Scientist: The surface this nanobody covers is a helical face of an HPF/RaiA family ribosome-associated protein from Lysobacter, mixing nonpolar side chains with aspartates and arginines.

The target sequence is: MPYTPEQIEAEFQRLSATLARVQARAGRGLDYELERRLDAHRRTLSDMVGADGAVLVLDTVNAGKQAMGQERPGDYLAAMETSRRTLALVLRRLRHRAEAA

The starting nanobody is: EVQLQASGGGLVQPGGSLRLSCAASGINGIVISSSWYRQAPGKQREVVATITVAGIKNYQDSVEGRFTISRDMAKNTVYLQMNSLKPEDTAVYFCNAKIFSDDFRQYWGQGTQVTVSS

Here is the predicted structure of the unmutated complex.
Amino acid sequence: MPYTPEQIEAEFQRLSATLARVQARAGRGLDYELERRLDAHRRTLSDMVGADGAVLVLDTVNAGKQAMGQERPGDYLAAMETSRRTLALVLRRLRHRAEAA
Amino acid sequence: EVQLQASGGGLVQPGGSLRLSCAASGINGIVISSSWYRQAPGKQREVVATITVAGIKNYQDSVEGRFTISRDMAKNTVYLQMNSLKPEDTAVYFCNAKIFSDDFRQYWGQGTQVTVSS
């Protein structure tokens, strides 16, 4: 079944909330619950964007994990934000296609 | 139309270096990732290195530490610096880009031969 516009928007908002928590904990070591949430987002969003887009989702999740685990997280936070913005554009396009259907 | 132009292959001794370039033109969307693949005689094409939109790089285990992928965003060009070349690196090398516009699409450059022989 294709995803509805509401499902696409909701999943992106959940990812964004998780990434805000990642940013707040940057540099303090891996947080098991945040890592688990990121892995769940990875699975759902990869399904939404498909195999060709999955590298973008993986990019966002891995940058988030690195930002938590590294003493100097700044480069990983920047990569996380770049990947998130790109993913937002892709998901917005997919949402618009779902609205037109 | 999106076109990728690969260059820089050649014949080199073991231990030598080559730099491959992949120049893109006609890009009509967001480049999600760029990759180098290689195909040796009688083998399947395999990914060697990838650089993503965020600049994250991934390498095949057999080339890590010897090969470096990089890009010049102003020139729309992706590079593969190949150092400490081994006979096992002999292959045709192809560049690839995944681009999102209305949908995801892959684009391939023509192959460039790399031959490592004593």

Numbering runs sequentially along each chain, with no antibody scheme. How are substitutions judged?

Colleague: Each trial is compared with the baseline, the best design so far. All structures and changes in binding are computed, not measured. Substituted residues are always the binder's, and the partners they touch are the target's.

Scientist: F104, in CDR3, rests against the target's V49, D52, G53 and V90. Should F104L be considered a gain-of-binding variant?

Colleague: No, it is predicted to lose binding. Leucine keeps only D52, so its shape probably fits this patch less well.

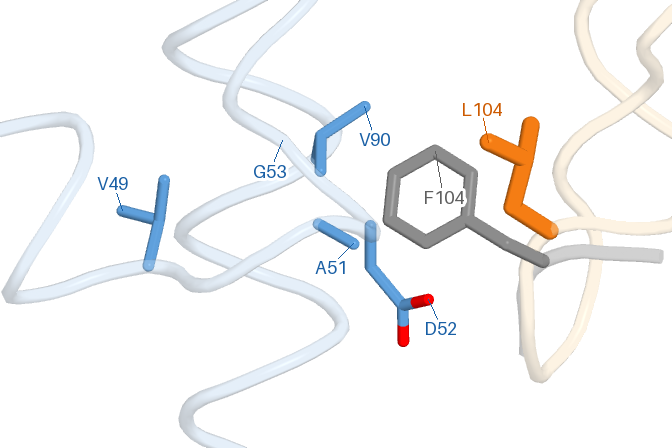
F104L beside target V49, D52, G53 and V90, with the old side chain gray, the new one orange and target residues blue. Dashes in these pictures mark polar contacts in a single prediction; the text follows the consensus of the predictions, so the two can differ.

Scientist: T52, in CDR2, touches and hydrogen-bonds to D59. Briefly: T52Y and binding?

Colleague: It impairs predicted binding. Tyrosine lies against V55 and D59 but gives up the hydrogen bond, probably because its hydroxyl sits too far out.

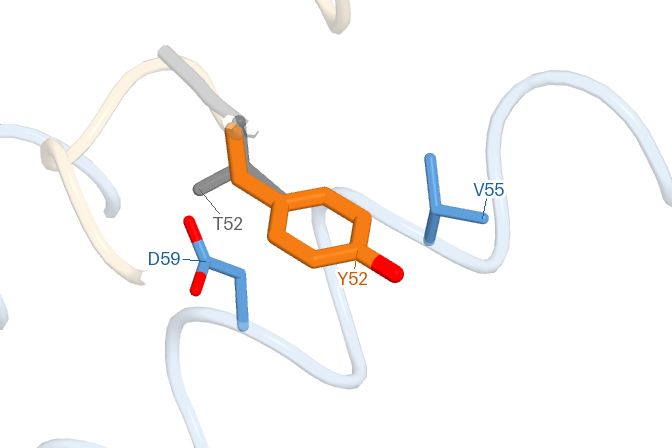
T52Y with target V55 and D59.

Scientist: F100, in CDR3, leans on V90 and R93. What happens to binding in the F100E variant?

Colleague: It likely goes down sharply. Glutamate still touches V90, forms salt bridges with R93 and R97, and makes a backbone hydrogen bond to R93. Exposed charge pairs compete with water and apparently cannot replace the ring's nonpolar packing.

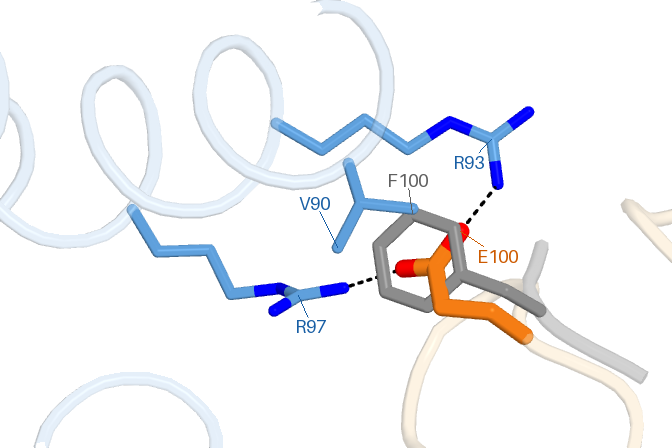
F100E with target V90, R93 and R97.

Scientist: Take that F100 together with D103, which forms a salt bridge with R97. True or false: F100D+D103W binds less tightly than the baseline.

Colleague: True, it is predicted to bind far less tightly. No reliable bound arrangement emerges. Losing the ring is a plausible cause, but the substitutions cannot be separated.

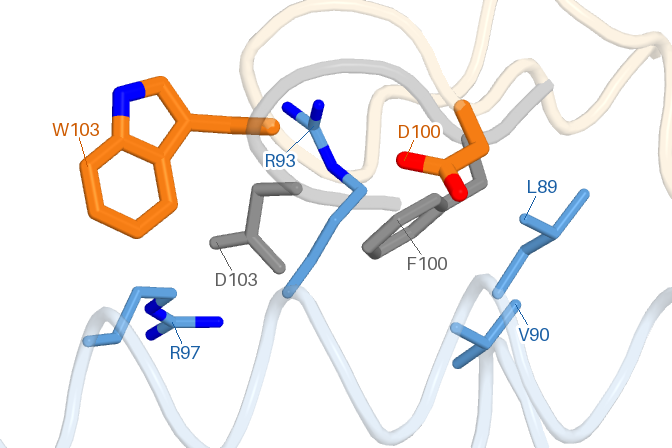
F100D+D103W with target L89, V90, R93 and R97.

Scientist: A54, in CDR2, touches A79 and T82. Assume A54S is introduced. Is binding predicted to drop?

Colleague: No, it is predicted to rise, and A54S enters the baseline. Serine keeps A79 and hydrogen-bonds to D59 through both side chain and backbone, while binder I56 shifts from D59 to target A63 and Y76. A small hydroxyl seems well placed to meet the carboxylate.

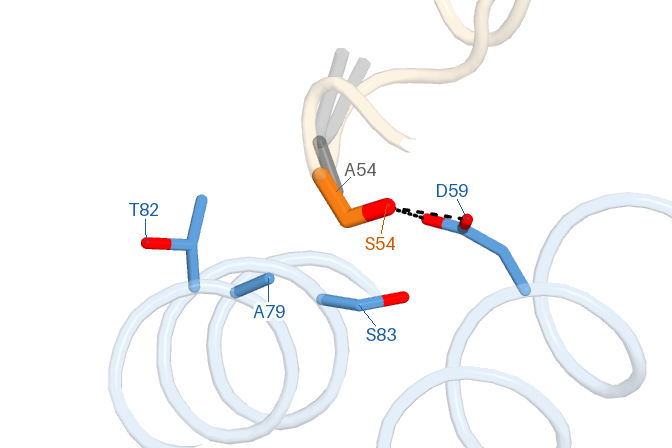
A54S with target D59, A79, T82 and S83.

Scientist: T52 still bonds to D59, and D103 pairs with R97. Does T52S+D103I count as a gain-of-binding variant?

Colleague: No, it loses binding in the prediction. Serine preserves the D59 bond, but isoleucine only grazes R97, and binder V53 and I56 lose target S83 and Y76, respectively. The missing methyl or the missing salt bridge could be responsible.

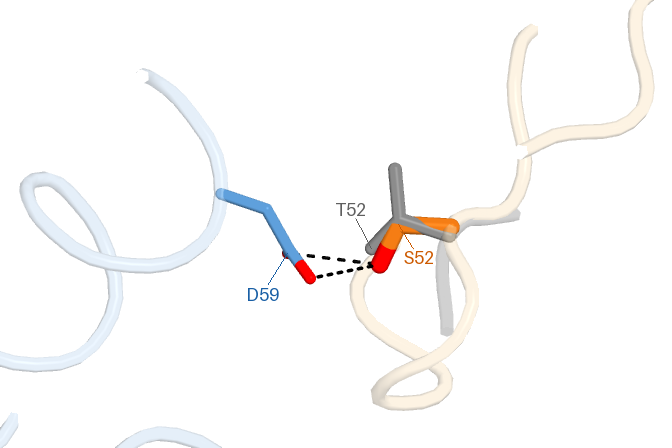
T52S with target D59.

Scientist: F104 now touches D52, G53 and V90. Briefly: F104I and binding?

Colleague: It improves predicted binding, so F104I is carried forward. Isoleucine holds D52 and V90, and binder F100 trades target L94 for L89. Keeping V90, which leucine loses, may matter, though the contacts do not explain the advantage over phenylalanine.

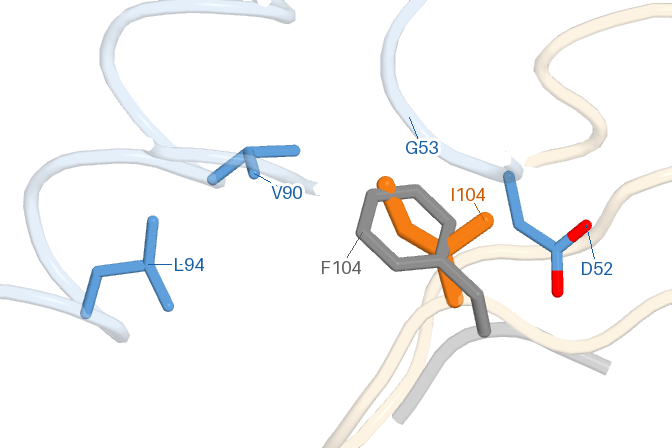
F104I with target D52, G53, V90 and L94.

Scientist: S54 bonds to D59 and touches A79. What happens to binding with S54N?

Colleague: It likely falls a long way. Asparagine bonds to the backbone of A79 and touches A79, T82 and S83, but abandons D59. The longer side chain probably displaces the loop, since binder V53 also loses T86 and binder I56 loses Y76.

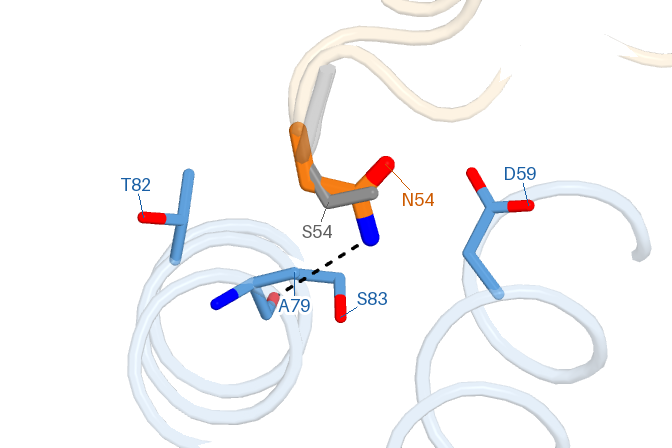
S54N with target D59, A79, T82 and S83.

Scientist: S33, in CDR1, touches V55. True or false: S33Y binds less tightly than the baseline.

Colleague: True, according to the prediction. Tyrosine gains no new partner, while binder I32 loses target L56 and binder V53 loses T86. Its bulk may push neighbouring residues off the surface.

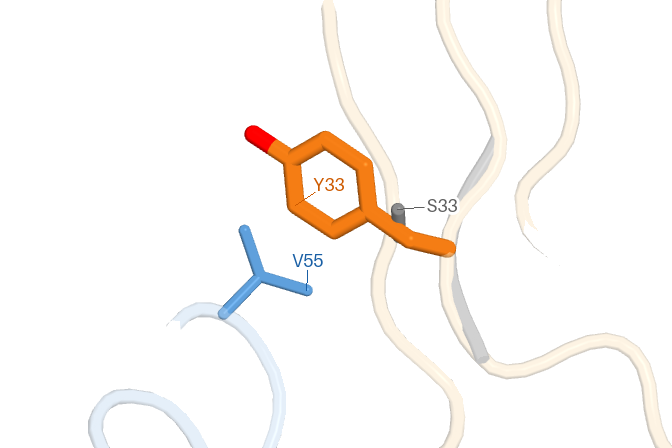
S33Y with target V55.

Scientist: F100 now sits against L89, V90 and R93. Assume F100W is introduced. Is binding predicted to drop?

Colleague: Yes, steeply. Tryptophan keeps V90 and R93 but exchanges L89 for L94, and binder I104 loses V90. The larger ring seems to disturb the shared packing, even though binder I30 picks up L89.

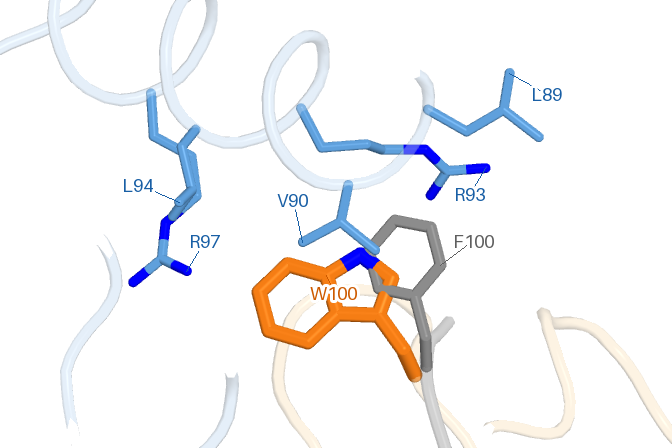
F100W with target L89, V90, R93, L94 and R97.

Scientist: Again S33 touches V55, and F100 touches L89, V90 and R93. Should S33P+F100Y be considered a gain-of-binding variant?

Colleague: No, a large loss is predicted. Proline makes no lasting contact, tyrosine retains only V90, and binder I32 and I56 lose their grip on target L56, A63 and Y76. Proline may distort the loop, or the added hydroxyl may fit poorly; neither is isolated.

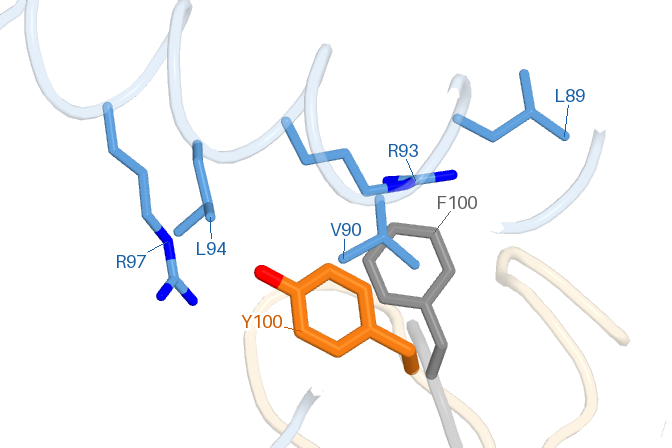
F100Y with target L89, V90, R93, L94 and R97.

Scientist: D102, in CDR3, has a salt bridge with R93 and a backbone hydrogen bond to R97. Briefly: D102R and binding?

Colleague: Essentially no predicted effect, so the baseline stays. Arginine makes a backbone bond to R93 while placing a like charge near it. Tolerating that reversal suggests the salt bridge contributes little.

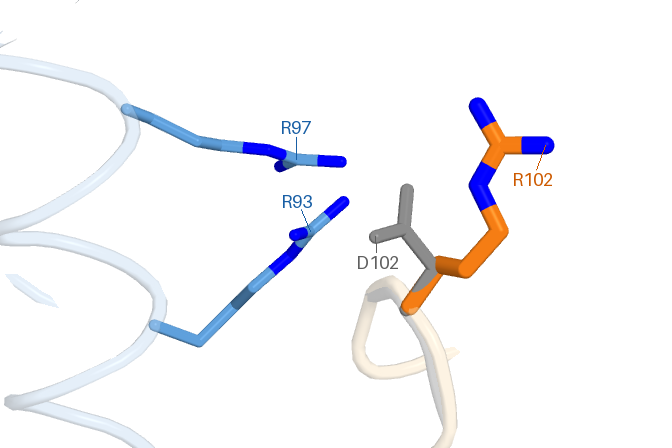
D102R with target R93 and R97.

Scientist: I56, in CDR2, touches A63, Y76 and A79, and K98, in CDR3, touches D52. What happens to binding with I56L+K98L?

Colleague: It likely goes up, and both substitutions join the baseline. Binder L56 keeps A63 and Y76, while L98 keeps D52 and adds V55. More nonpolar packing on V55 could help, but neither substitution can be credited alone.

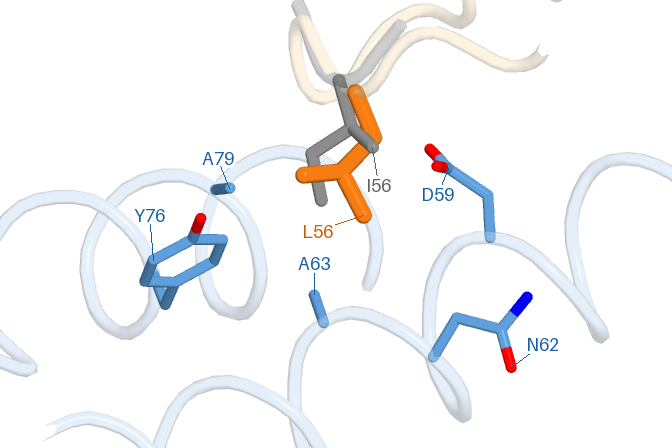
I56L with target D59, N62, A63, Y76 and A79.

Scientist: I32, in CDR1, meets the target's L56, and V53, in CDR2, meets T86. True or false: I32T+V53M binds less tightly than the baseline.

Colleague: True, and by a wide predicted margin. Threonine leaves target L56 and only brushes T86. Methionine spans target L56, S83 and T86, while binder F100 loses R93. Added polarity or added bulk may upset the fit.

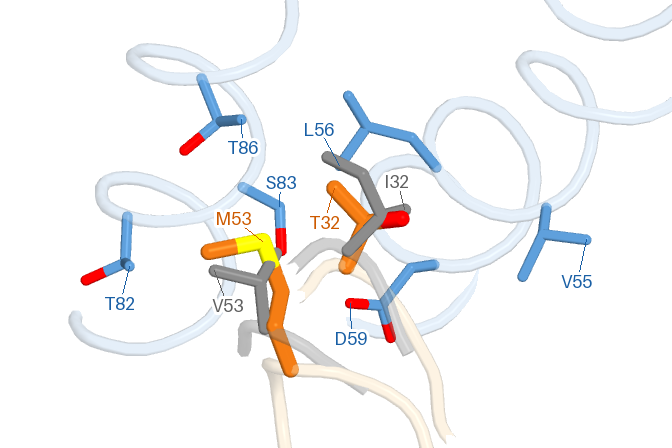
I32T+V53M with target V55, L56, D59, T82, S83 and T86.

Scientist: The binder's L56 rests on A63 and Y76. Assume L56Y is introduced. Is binding predicted to drop?

Colleague: Yes, it is. Tyrosine leaves both partners and merely skims D59, N62 and Q66. The ring is probably too large for the spot that leucine and isoleucine can occupy.

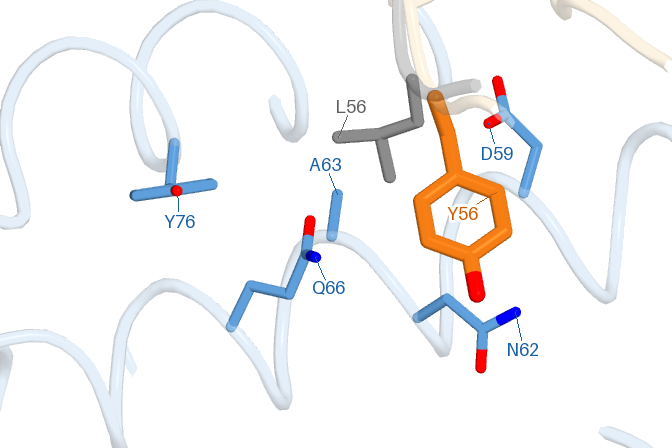
Binder L56Y with target D59, N62, A63, Q66 and Y76.

Scientist: V53 touches T86, and D102 holds R93 by a salt bridge and a backbone bond. Is V53Y+D102W a gain-of-binding variant?

Colleague: No, it is predicted to lose heavily, with no dependable placement on the target. Since position 102 accepts arginine, crowding at 53 is a reasonable suspicion, though tryptophan could contribute.

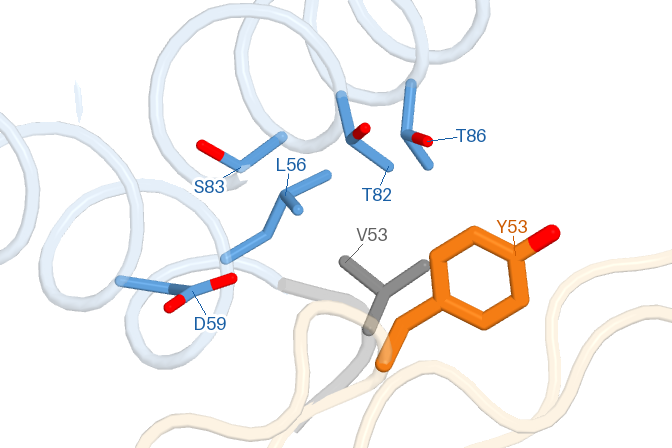
V53Y with target L56, D59, T82, S83 and T86.

Scientist: S54 bonds to D59 and touches A79, while D103 now hardly reaches R97. Briefly: S54D+D103F and binding?

Colleague: It severely impairs predicted binding, and the bound geometry is uncertain. Aspartate would replace a hydrogen-bond donor with a negative charge beside D59. Repulsion is plausible, but the phenylalanine's part is unknown.

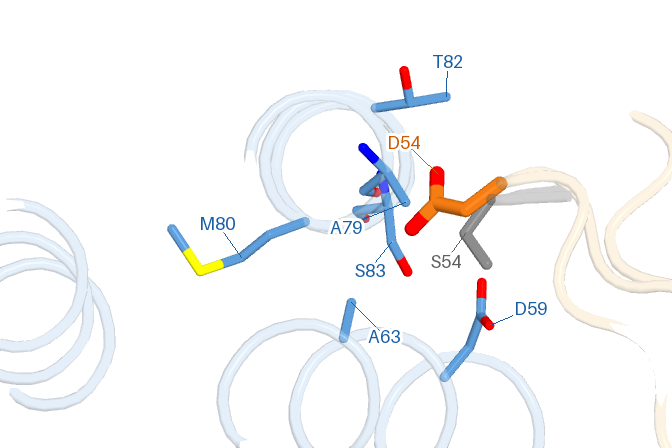
S54D, laid onto the earlier design's pose, with target D59, A63, A79, M80, T82 and S83.

Scientist: D102 still has its salt bridge and backbone bond with R93. What happens to binding with D102N?

Colleague: It likely stays put, and so does the baseline. Asparagine gives up the salt bridge but has backbone bonds to R93 and R97. As with arginine, the charge here seems dispensable.

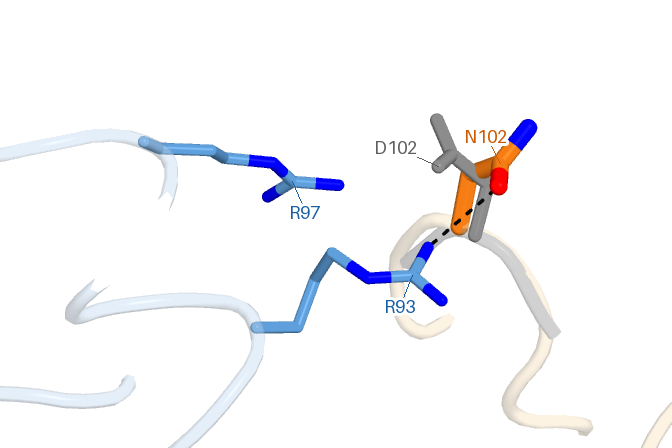
D102N with target R93 and R97.

Scientist: I104 touches D52 and V90. True or false: I104W binds less tightly than the baseline.

Colleague: False; predicted binding is roughly equal, and isoleucine stays. Tryptophan covers D52, G53 and V90, and binder Q106 gains a hydrogen bond to target D52. However, binder F100 trades L89 for L94, and binder D102 loses its backbone bond to R93. Gains and losses may cancel.

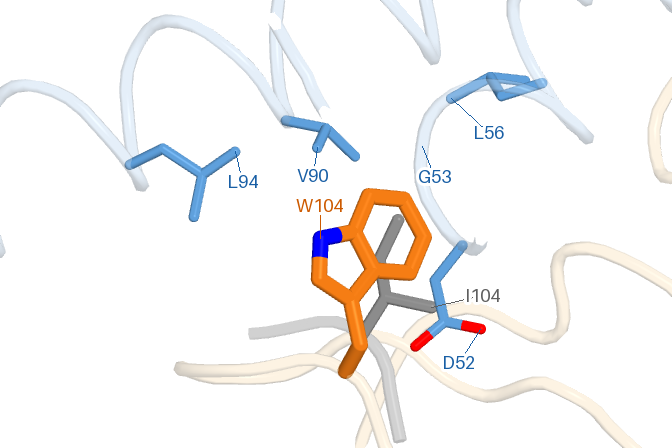
I104W with target D52, G53, L56, V90 and L94.

Scientist: Which design comes out best overall?

Colleague: The one carrying A54S+I56L+K98L+F104I. It is predicted to bind far better than the starting nanobody, with a confidently modelled interface.

Its sequence is: EVQLQASGGGLVQPGGSLRLSCAASGINGIVISSSWYRQAPGKQREVVATITVSGLKNYQDSVEGRFTISRDMAKNTVYLQMNSLKPEDTAVYFCNALIFSDDIRQYWGQGTQVTVSS

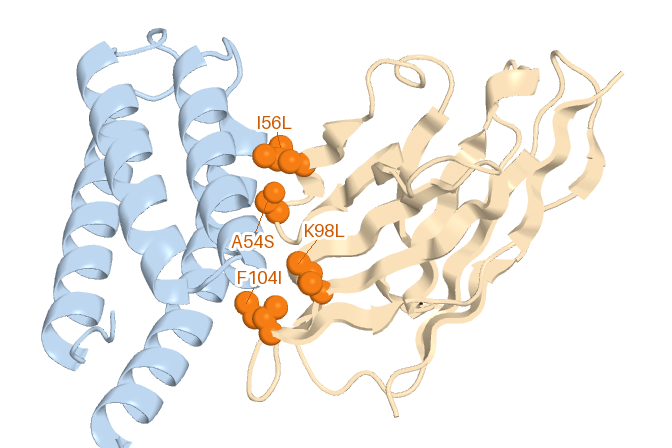
The whole final complex, with the target pale blue, the binder pale orange and side chains that differ from the start as orange spheres.

Scientist: So what does this target want from a binder?

Colleague: The predictions favor small hydroxyl side chains around target D59, supplied by binder T52 and S54. Around the target's V90, they favor phenylalanine at binder position 100, which also meets L89 and R93, and a nonpolar residue at 104 that reaches V90, with isoleucine and tryptophan about equal.

Aliphatic side chains complete the modelled interface: binder I32 on target L56, binder V53 on T86, binder L56 on A63 and Y76, and binder L98 on D52 and V55. Their individual contributions are less certain because they mostly change in pairs.

The predictions argue against tyrosine at binder positions 33, 52 and 56, asparagine at 54, leucine at 104, and glutamate or tryptophan at 100. Paired substitutions also cast doubt on bulk at 53 and negative charge at 54. Charge at 102 appears flexible, and salt bridges to the target's arginines look like a poor exchange for well-fitted nonpolar packing.